A protein surface that mixes exposed hydrocarbon with clustered positive charge poses a double problem: a partner must cover the oily groups without stranding the charged ones away from water. The site considered here, on a bacterial SRPBCC family protein, was of this kind, with helices bearing leucine and phenylalanine beside stretches rich in arginine, lysine and histidine. A 72-residue minibinder was mutated against it, each mutant being made from and compared with the best design so far, the current lead. All structures and binding outcomes came from computation, not experiment.

Target sequence: MTEHTVRPTPAERTEPRPGDDIVSPADVVMDRGFTVDAPPESVWPWLVQLGKRRAGWYFPRTVERFLPPRRRALRRLDPRWTTLAVGDVIPDYGRDETFEVAAIRPPHTLVYTSRRGHTLVSWSITLRPLDTTRTRVLLRLRLGPVKHRRLADTLGGFFDFATIAGMAAGLRERLEPHVRP

Starting binder: MSIFQRLLPIFQRLYRFFRRRFPEYADDDDDDDDDEDEAALAKLSGKSATVFAMLIAYQKLRRLLMRIIAPD

This is the structural model for those sequences.
Amino acid sequence: MTEHTVRPTPAERTEPRPGDDIVSPADVVMDRGFTVDAPPESVWPWLVQLGKRRAGWYFPRTVERFLPPRRRALRRLDPRWTTLAVGDVIPDYGRDETFEVAAIRPPHTLVYTSRRGHTLVSWSITLRPLDTTRTRVLLRLRLGPVKHRRLADTLGGFFDFATIAGMAAGLRERLEPHVRP
Amino acid sequence: MSIFQRLLPIFQRLYRFFRRRFPEYADDDDDDDDDEDEAALAKLSGKSATVFAMLIAYQKLRRLLMRIIAPD
């Protein structure tokens, strides 16, 4: 597995995740995974501050250098956004879309939910230590019911992959010594 | 930079196709963030204009598709 891919392993696709019961049945499931050269305690605060009108969405410098300043996510931890609690609502990128914290267990588990009409969405983020210096970040998006499953699986899958790949690269730049400027 | 130049019109064409097919979800254009983004884009040139236009197109299409797959 290359450090630039966000593809999960076959085992990671089948393993239960916190929050899997929130959307049942799920018409669409999207799994992503990537490794960061930092322990979970170092990675976690960056996920707590992630989001629109919070730290922003992490991108690597190869993208960010071409963006106006207000679109560049923070490259430092901000004391304004050091906590999340069940029931907290975070705006998503889009009009009126939000994610609500459904479960949180620092520094390992963060589960968001959303409702889009009759469709329920859950987005779980799990941090697993690989060893004392590395973390496997696992993301699972579950949606149901979904009207256009093939469109969601294909084009929706592309957007999920690209969005998480950008965030993974941006997160690594912020956390890993050999990538950090 | 050629990849962004190739992808930008594809995302814009897909956005227009889906917007025409599902007009009930077209109101996303009045997002305050979208207005600020377009004003910022108008001040850019060269590679920055292409990359930021691509980000805008990507985000608009992503939002529209999320509404299409989860309607009603």

The first mutation, L61R, fell in the binder's fourth helix, where the leucine lay against target F159. My guess from the model was that L61R weakened binding greatly. The arginine still reached F159, but binder F18 and I69 lost touch with target L151. Placing a charge against this hydrophobic patch probably carried a heavy desolvation cost.

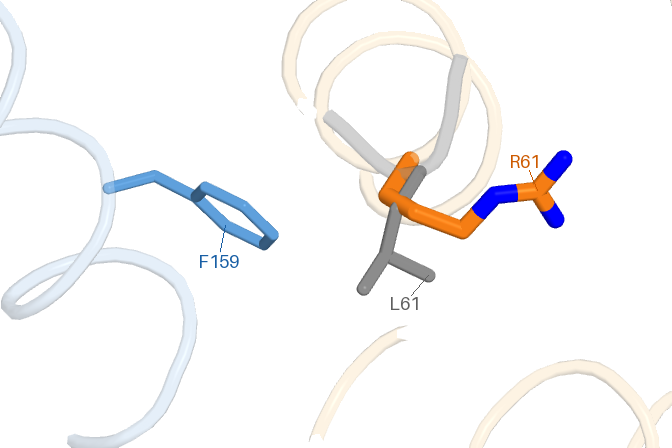
L61R beside target F159, with the old side chain gray, the new one orange and target residues blue. Throughout, dashed lines are the polar contacts of just the one model drawn; some don't hold up in repeat predictions, and the text doesn't count them.

D37P replaced an aspartate in the third helix that formed salt bridges with target R70 and R71. Predicted affinity decreased relative to the current lead. Proline only grazed R71, and both the binder E36 salt bridge to R70 and the binder Q59 hydrogen bond to R71 disappeared. Lost charge pairing was the likely cause, perhaps compounded by proline's strain on a helix.

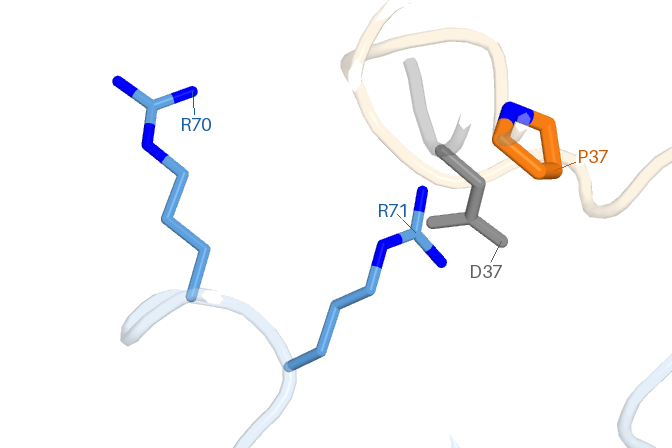
D37P with target R70 and R71.

F22T altered a binder loop residue that just brushed target H148. The variant probably bound as strongly as the lead. Threonine found no lasting partner, which suggested that the ring's glancing contact had been worth little.

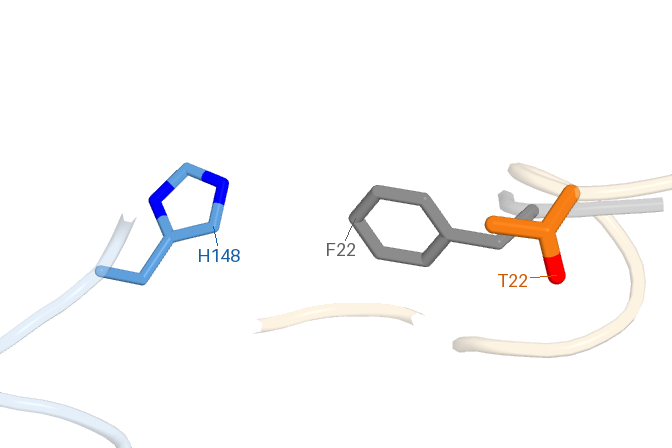
F22T with target H148.

L61I exchanged the leucine resting on target F159 for its isomer. Once it was introduced, the modelled interaction persisted essentially unaltered. Isoleucine kept the F159 contact, although binder L65 lost its own. Set beside L61R, this implied that nonpolar character mattered more here than exact branching.

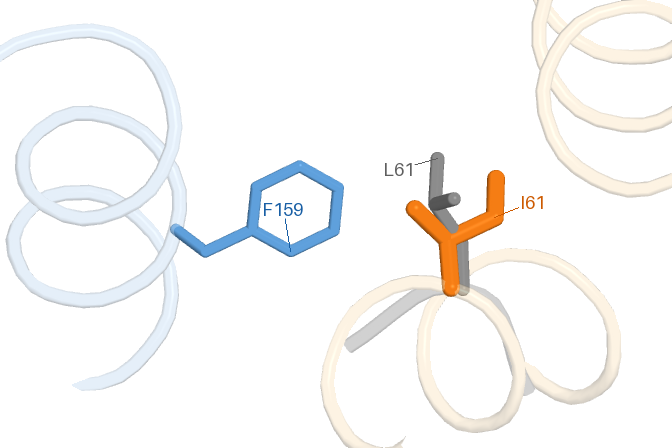
L61I with target F159.

F22L returned to the loop phenylalanine at the edge of target H148. The expectation was that it left binding about unchanged. Leucine, like threonine, made no stable target contact, so the position appeared to be peripheral.

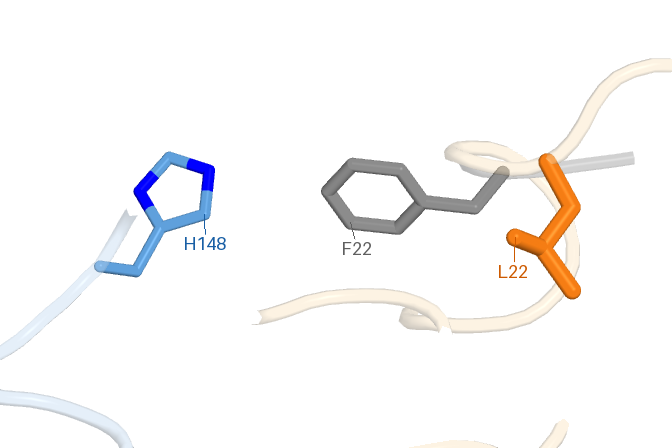
F22L with target H148.

D31W changed an aspartate in the binder's acidic loop that hydrogen-bonded to the backbone of target R95. Computed affinity roughly matched that of the current lead. Tryptophan settled on no target residue. The lost bond may have offered little advantage over bonding to water, or new contacts from binder M66 and I69 may have compensated.

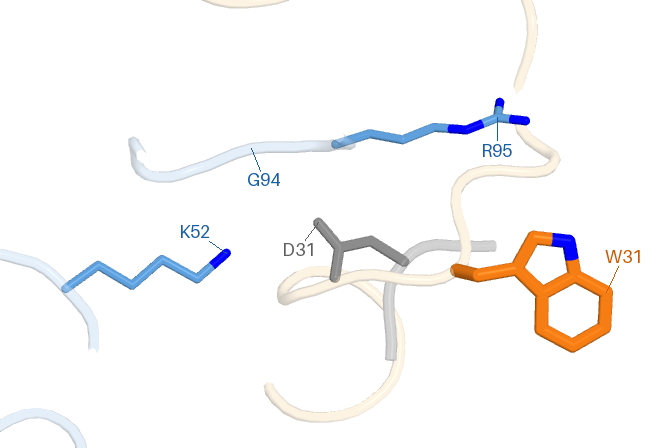
D31W with target K52, G94 and R95.

K47R involved a fourth-helix lysine that leaned on target F66. The variant probably bound about as strongly. Arginine leaned on the same ring, presumably because both side chains offer a run of methylene groups ahead of the charge.

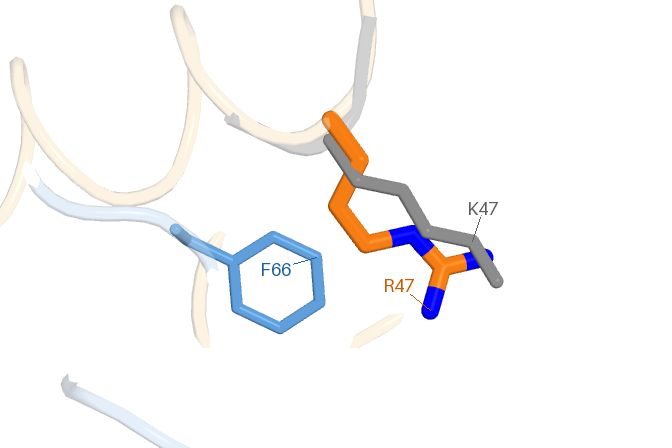
K47R with target F66.

I68H lay near the end of that helix, where isoleucine skimmed target H148 and L151. With it in place, the predicted interaction held steady. Histidine rested against H148, while binder F18 and I69 lost contact with L151, in what may have been an even trade.

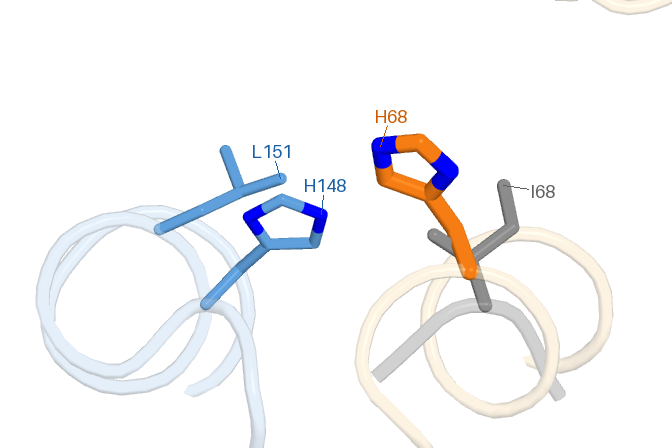
I68H with target H148 and L151.

I69S changed the next residue, whose side chain nestled against target L151 and A152 and whose backbone bonded to that of target K147. My reading of the prediction was that I69S weakened binding. Serine kept the backbone bond and added another to target H148, but gave up the nonpolar contacts. The extra bond apparently could not repay the lost burial, and the starting design remained the lead.

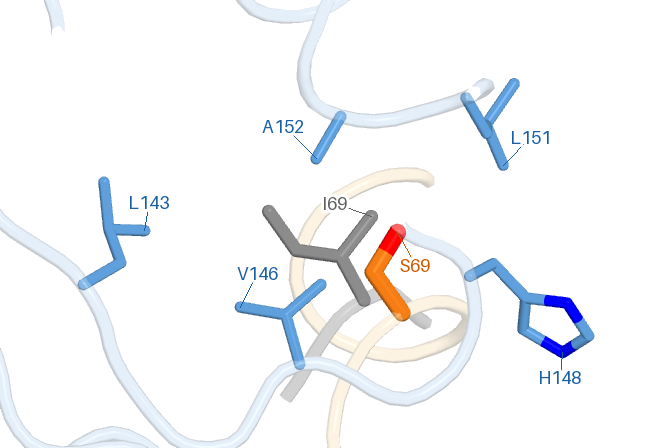
I69S with target L143, V146, H148, L151 and A152.

D30V replaced an acidic-loop aspartate that lay along target R95 and formed a salt bridge with it. Predicted affinity increased, and this mutant became the current lead. V30 engaged R95 through a hydrogen bond between backbones, while binder D31 and D33 gained salt bridges to target K52 and R53, respectively, and binder M1 reached target F66. The benefit plausibly came from a resettled loop that used its remaining charges better.

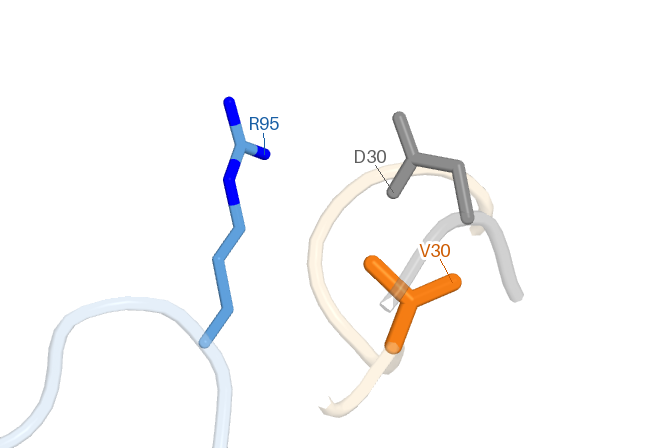
D30V with target R95, the old binder superposed on the new pose.

E36T, made on the D30V background, altered a third-helix glutamate that held target R70 by a salt bridge and a backbone hydrogen bond. The variant probably bound as strongly as the new lead. Threonine preserved the hydrogen bond and lay against R70, so this particular salt bridge seemed dispensable.

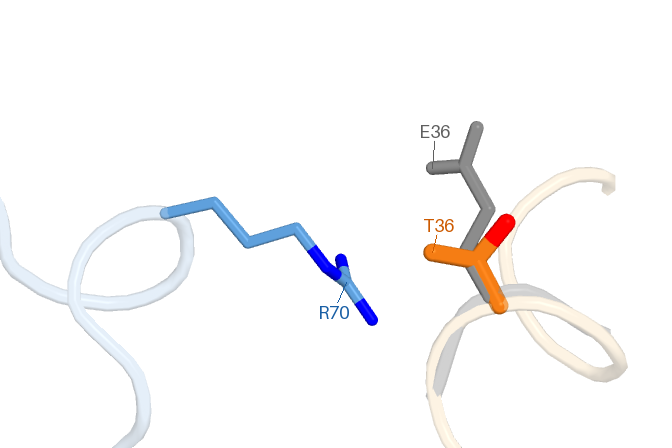
E36T with target R70.

F52V changed a fourth-helix phenylalanine whose ring spanned target L67, P68 and R71. Once it was introduced, the modelled interaction weakened. Valine reached only P68, and although binder L55 now touched R71, the acidic loop lost its V30 backbone bond and its D32 salt bridges. The smaller side chain probably left the ring's space underfilled.

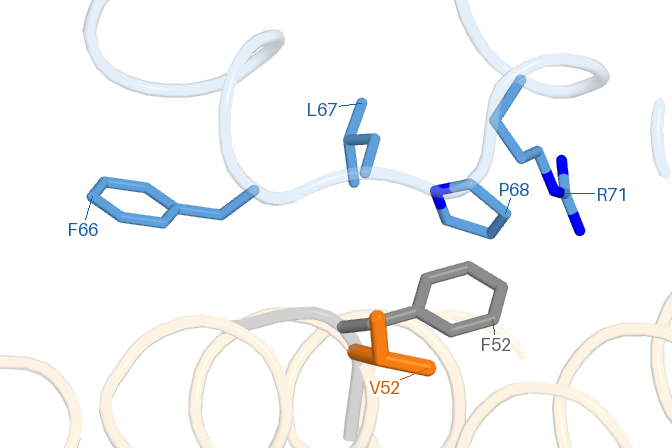
F52V with target F66, L67, P68 and R71.

R63N replaced a fourth-helix arginine in faint contact with target Y93 and G94. My guess from the model was that it left binding unchanged. Asparagine made the same marginal contacts, as would suit a position bearing little load.

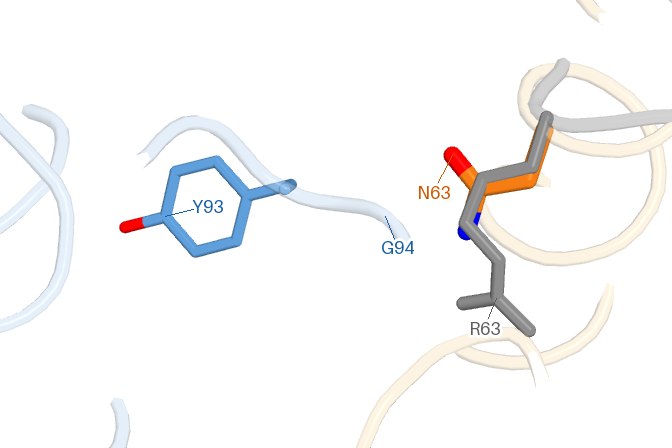
R63N with target Y93 and G94.

F52Q put an amide in place of the binder ring that covered target L67, P68 and R71. Computed affinity fell far below that of the current lead. Glutamine merely skirted L67 and P68, binder A40 came away from P68, and the V30 backbone bond was again lost. A flexible, polar group was presumably a poor cover for this largely nonpolar surface.

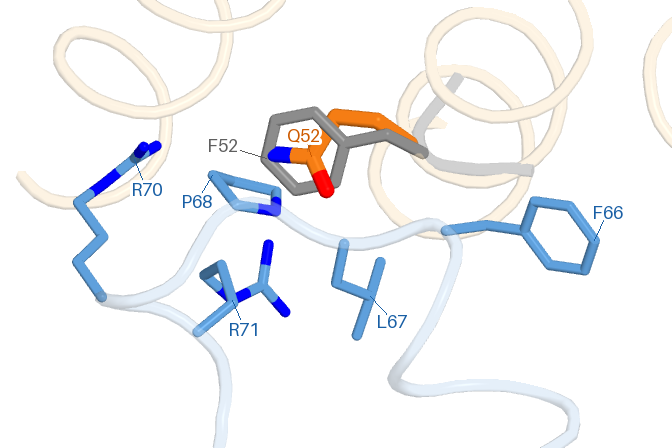
F52Q with target F66, L67, P68, R70 and R71.

F52I substituted a branched hydrocarbon for the same ring on target L67, P68 and R71. The variant was predicted to bind much less strongly. Isoleucine, like valine, retained only P68, and the acidic loop's contacts shifted. Hydrophobicity alone thus seemed insufficient without the ring's reach and flat shape. The contacts did not explain why isoleucine fared worse than valine.

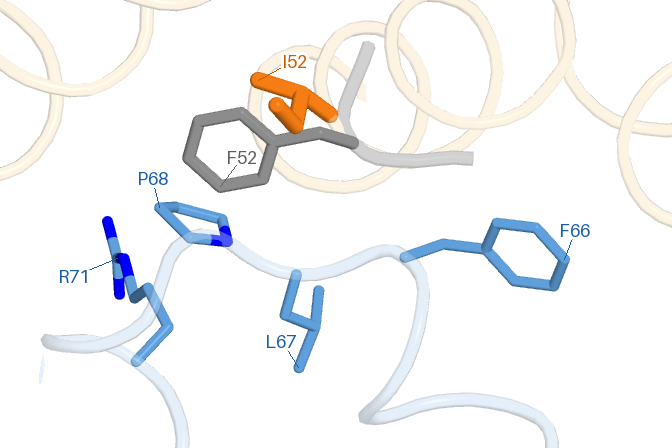
F52I with target F66, L67, P68 and R71.

D37W revisited the third-helix aspartate paired with target R70 and R71. Once it was introduced, the computed interaction weakened sharply. Tryptophan lay against R71, but the salt bridges were gone, as was the binder Q59 hydrogen bond to R71. Proline had incurred these losses too, which pointed to the carboxylate as the important feature.

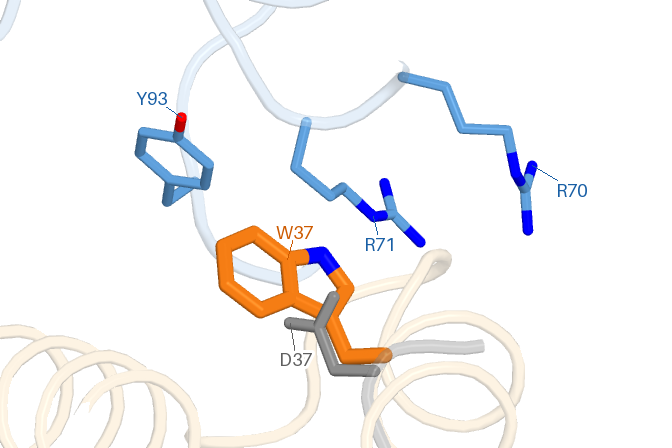
D37W with target R70, R71 and Y93.

P71V altered the binder's C-terminal tail, where proline rested on target K147. The prediction was that it strengthened binding, and D30V+P71V became the current lead. Valine fitted against target H118, P145 and V146, and its backbone hydrogen-bonded to target T119 and the H118 backbone. Binder Y25 and A70 also gained hydrogen bonds to K147, though a few neighboring contacts lapsed. Replacing proline frees the backbone and restores an amide hydrogen, which probably let the tail lie closer along the target.

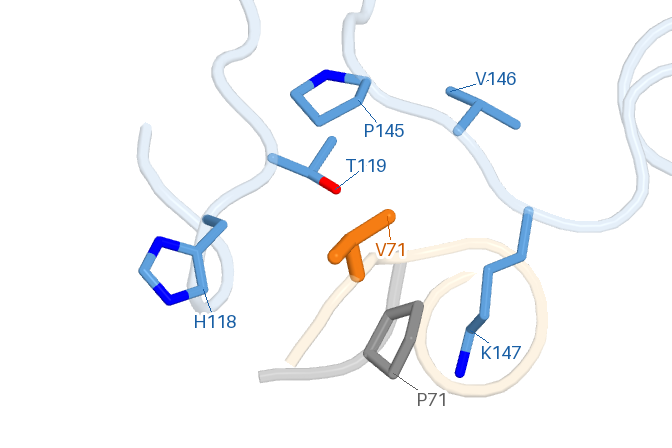
P71V with target H118, T119, P145, V146 and K147.

A70Q changed the adjacent tail alanine, whose backbone now bonded to target K147. Modelled affinity about matched that of the current lead, and the mutation was not kept. Glutamine lay against target R116 while the K147 bond was lost, apparently an exchange of similar worth.

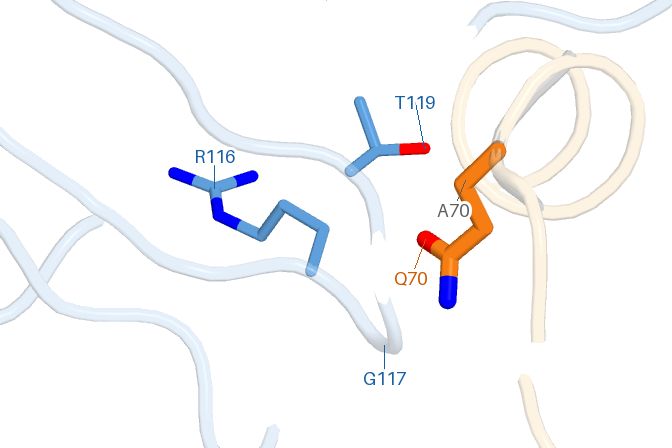
A70Q with target R116, G117 and T119.

The best design overall was D30V+P71V, which had a confidently modelled interface and was predicted to bind better than the starting binder.

Final binder: MSIFQRLLPIFQRLYRFFRRRFPEYADDDVDDDDDEDEAALAKLSGKSATVFAMLIAYQKLRRLLMRIIAVD

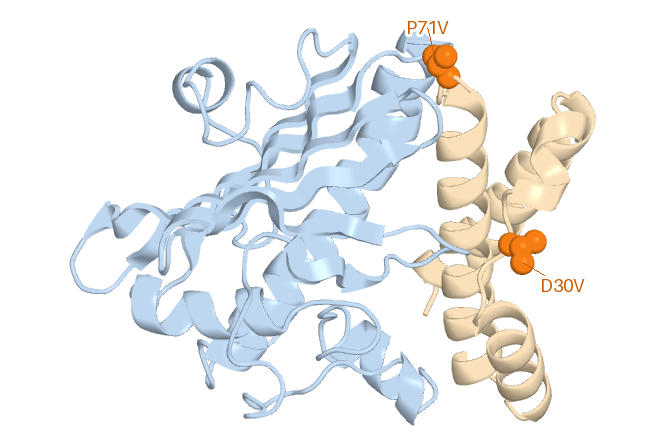
The whole final complex, with the target pale blue, the binder pale orange and the side chains introduced by D30V+P71V as orange spheres.

The predictions favored a binder that covered the target's hydrophobic patches with its fourth helix and met the nearby basic residues with acids. Binder position 52 did best with phenylalanine across target L67, P68 and R71, and position 37 with aspartate against target R70 and R71. Position 61 suited leucine or isoleucine on target F159, and position 69 a nonpolar side chain near target A152. Binder Y58 and L65 also contacted F159 but were never varied.

In the binder's loops, the models preferred valine at positions 30 and 71, in each case with hydrogen bonding between binder and target backbones. Positions 22, 31, 36, 47, 63, 68 and 70 tolerated the substitutions tried without clear gain. The changes the predictions disfavored were a positive charge at 61, a small polar residue at 69, loss of the carboxylate at 37, and a smaller aliphatic or polar side chain in place of the ring at 52.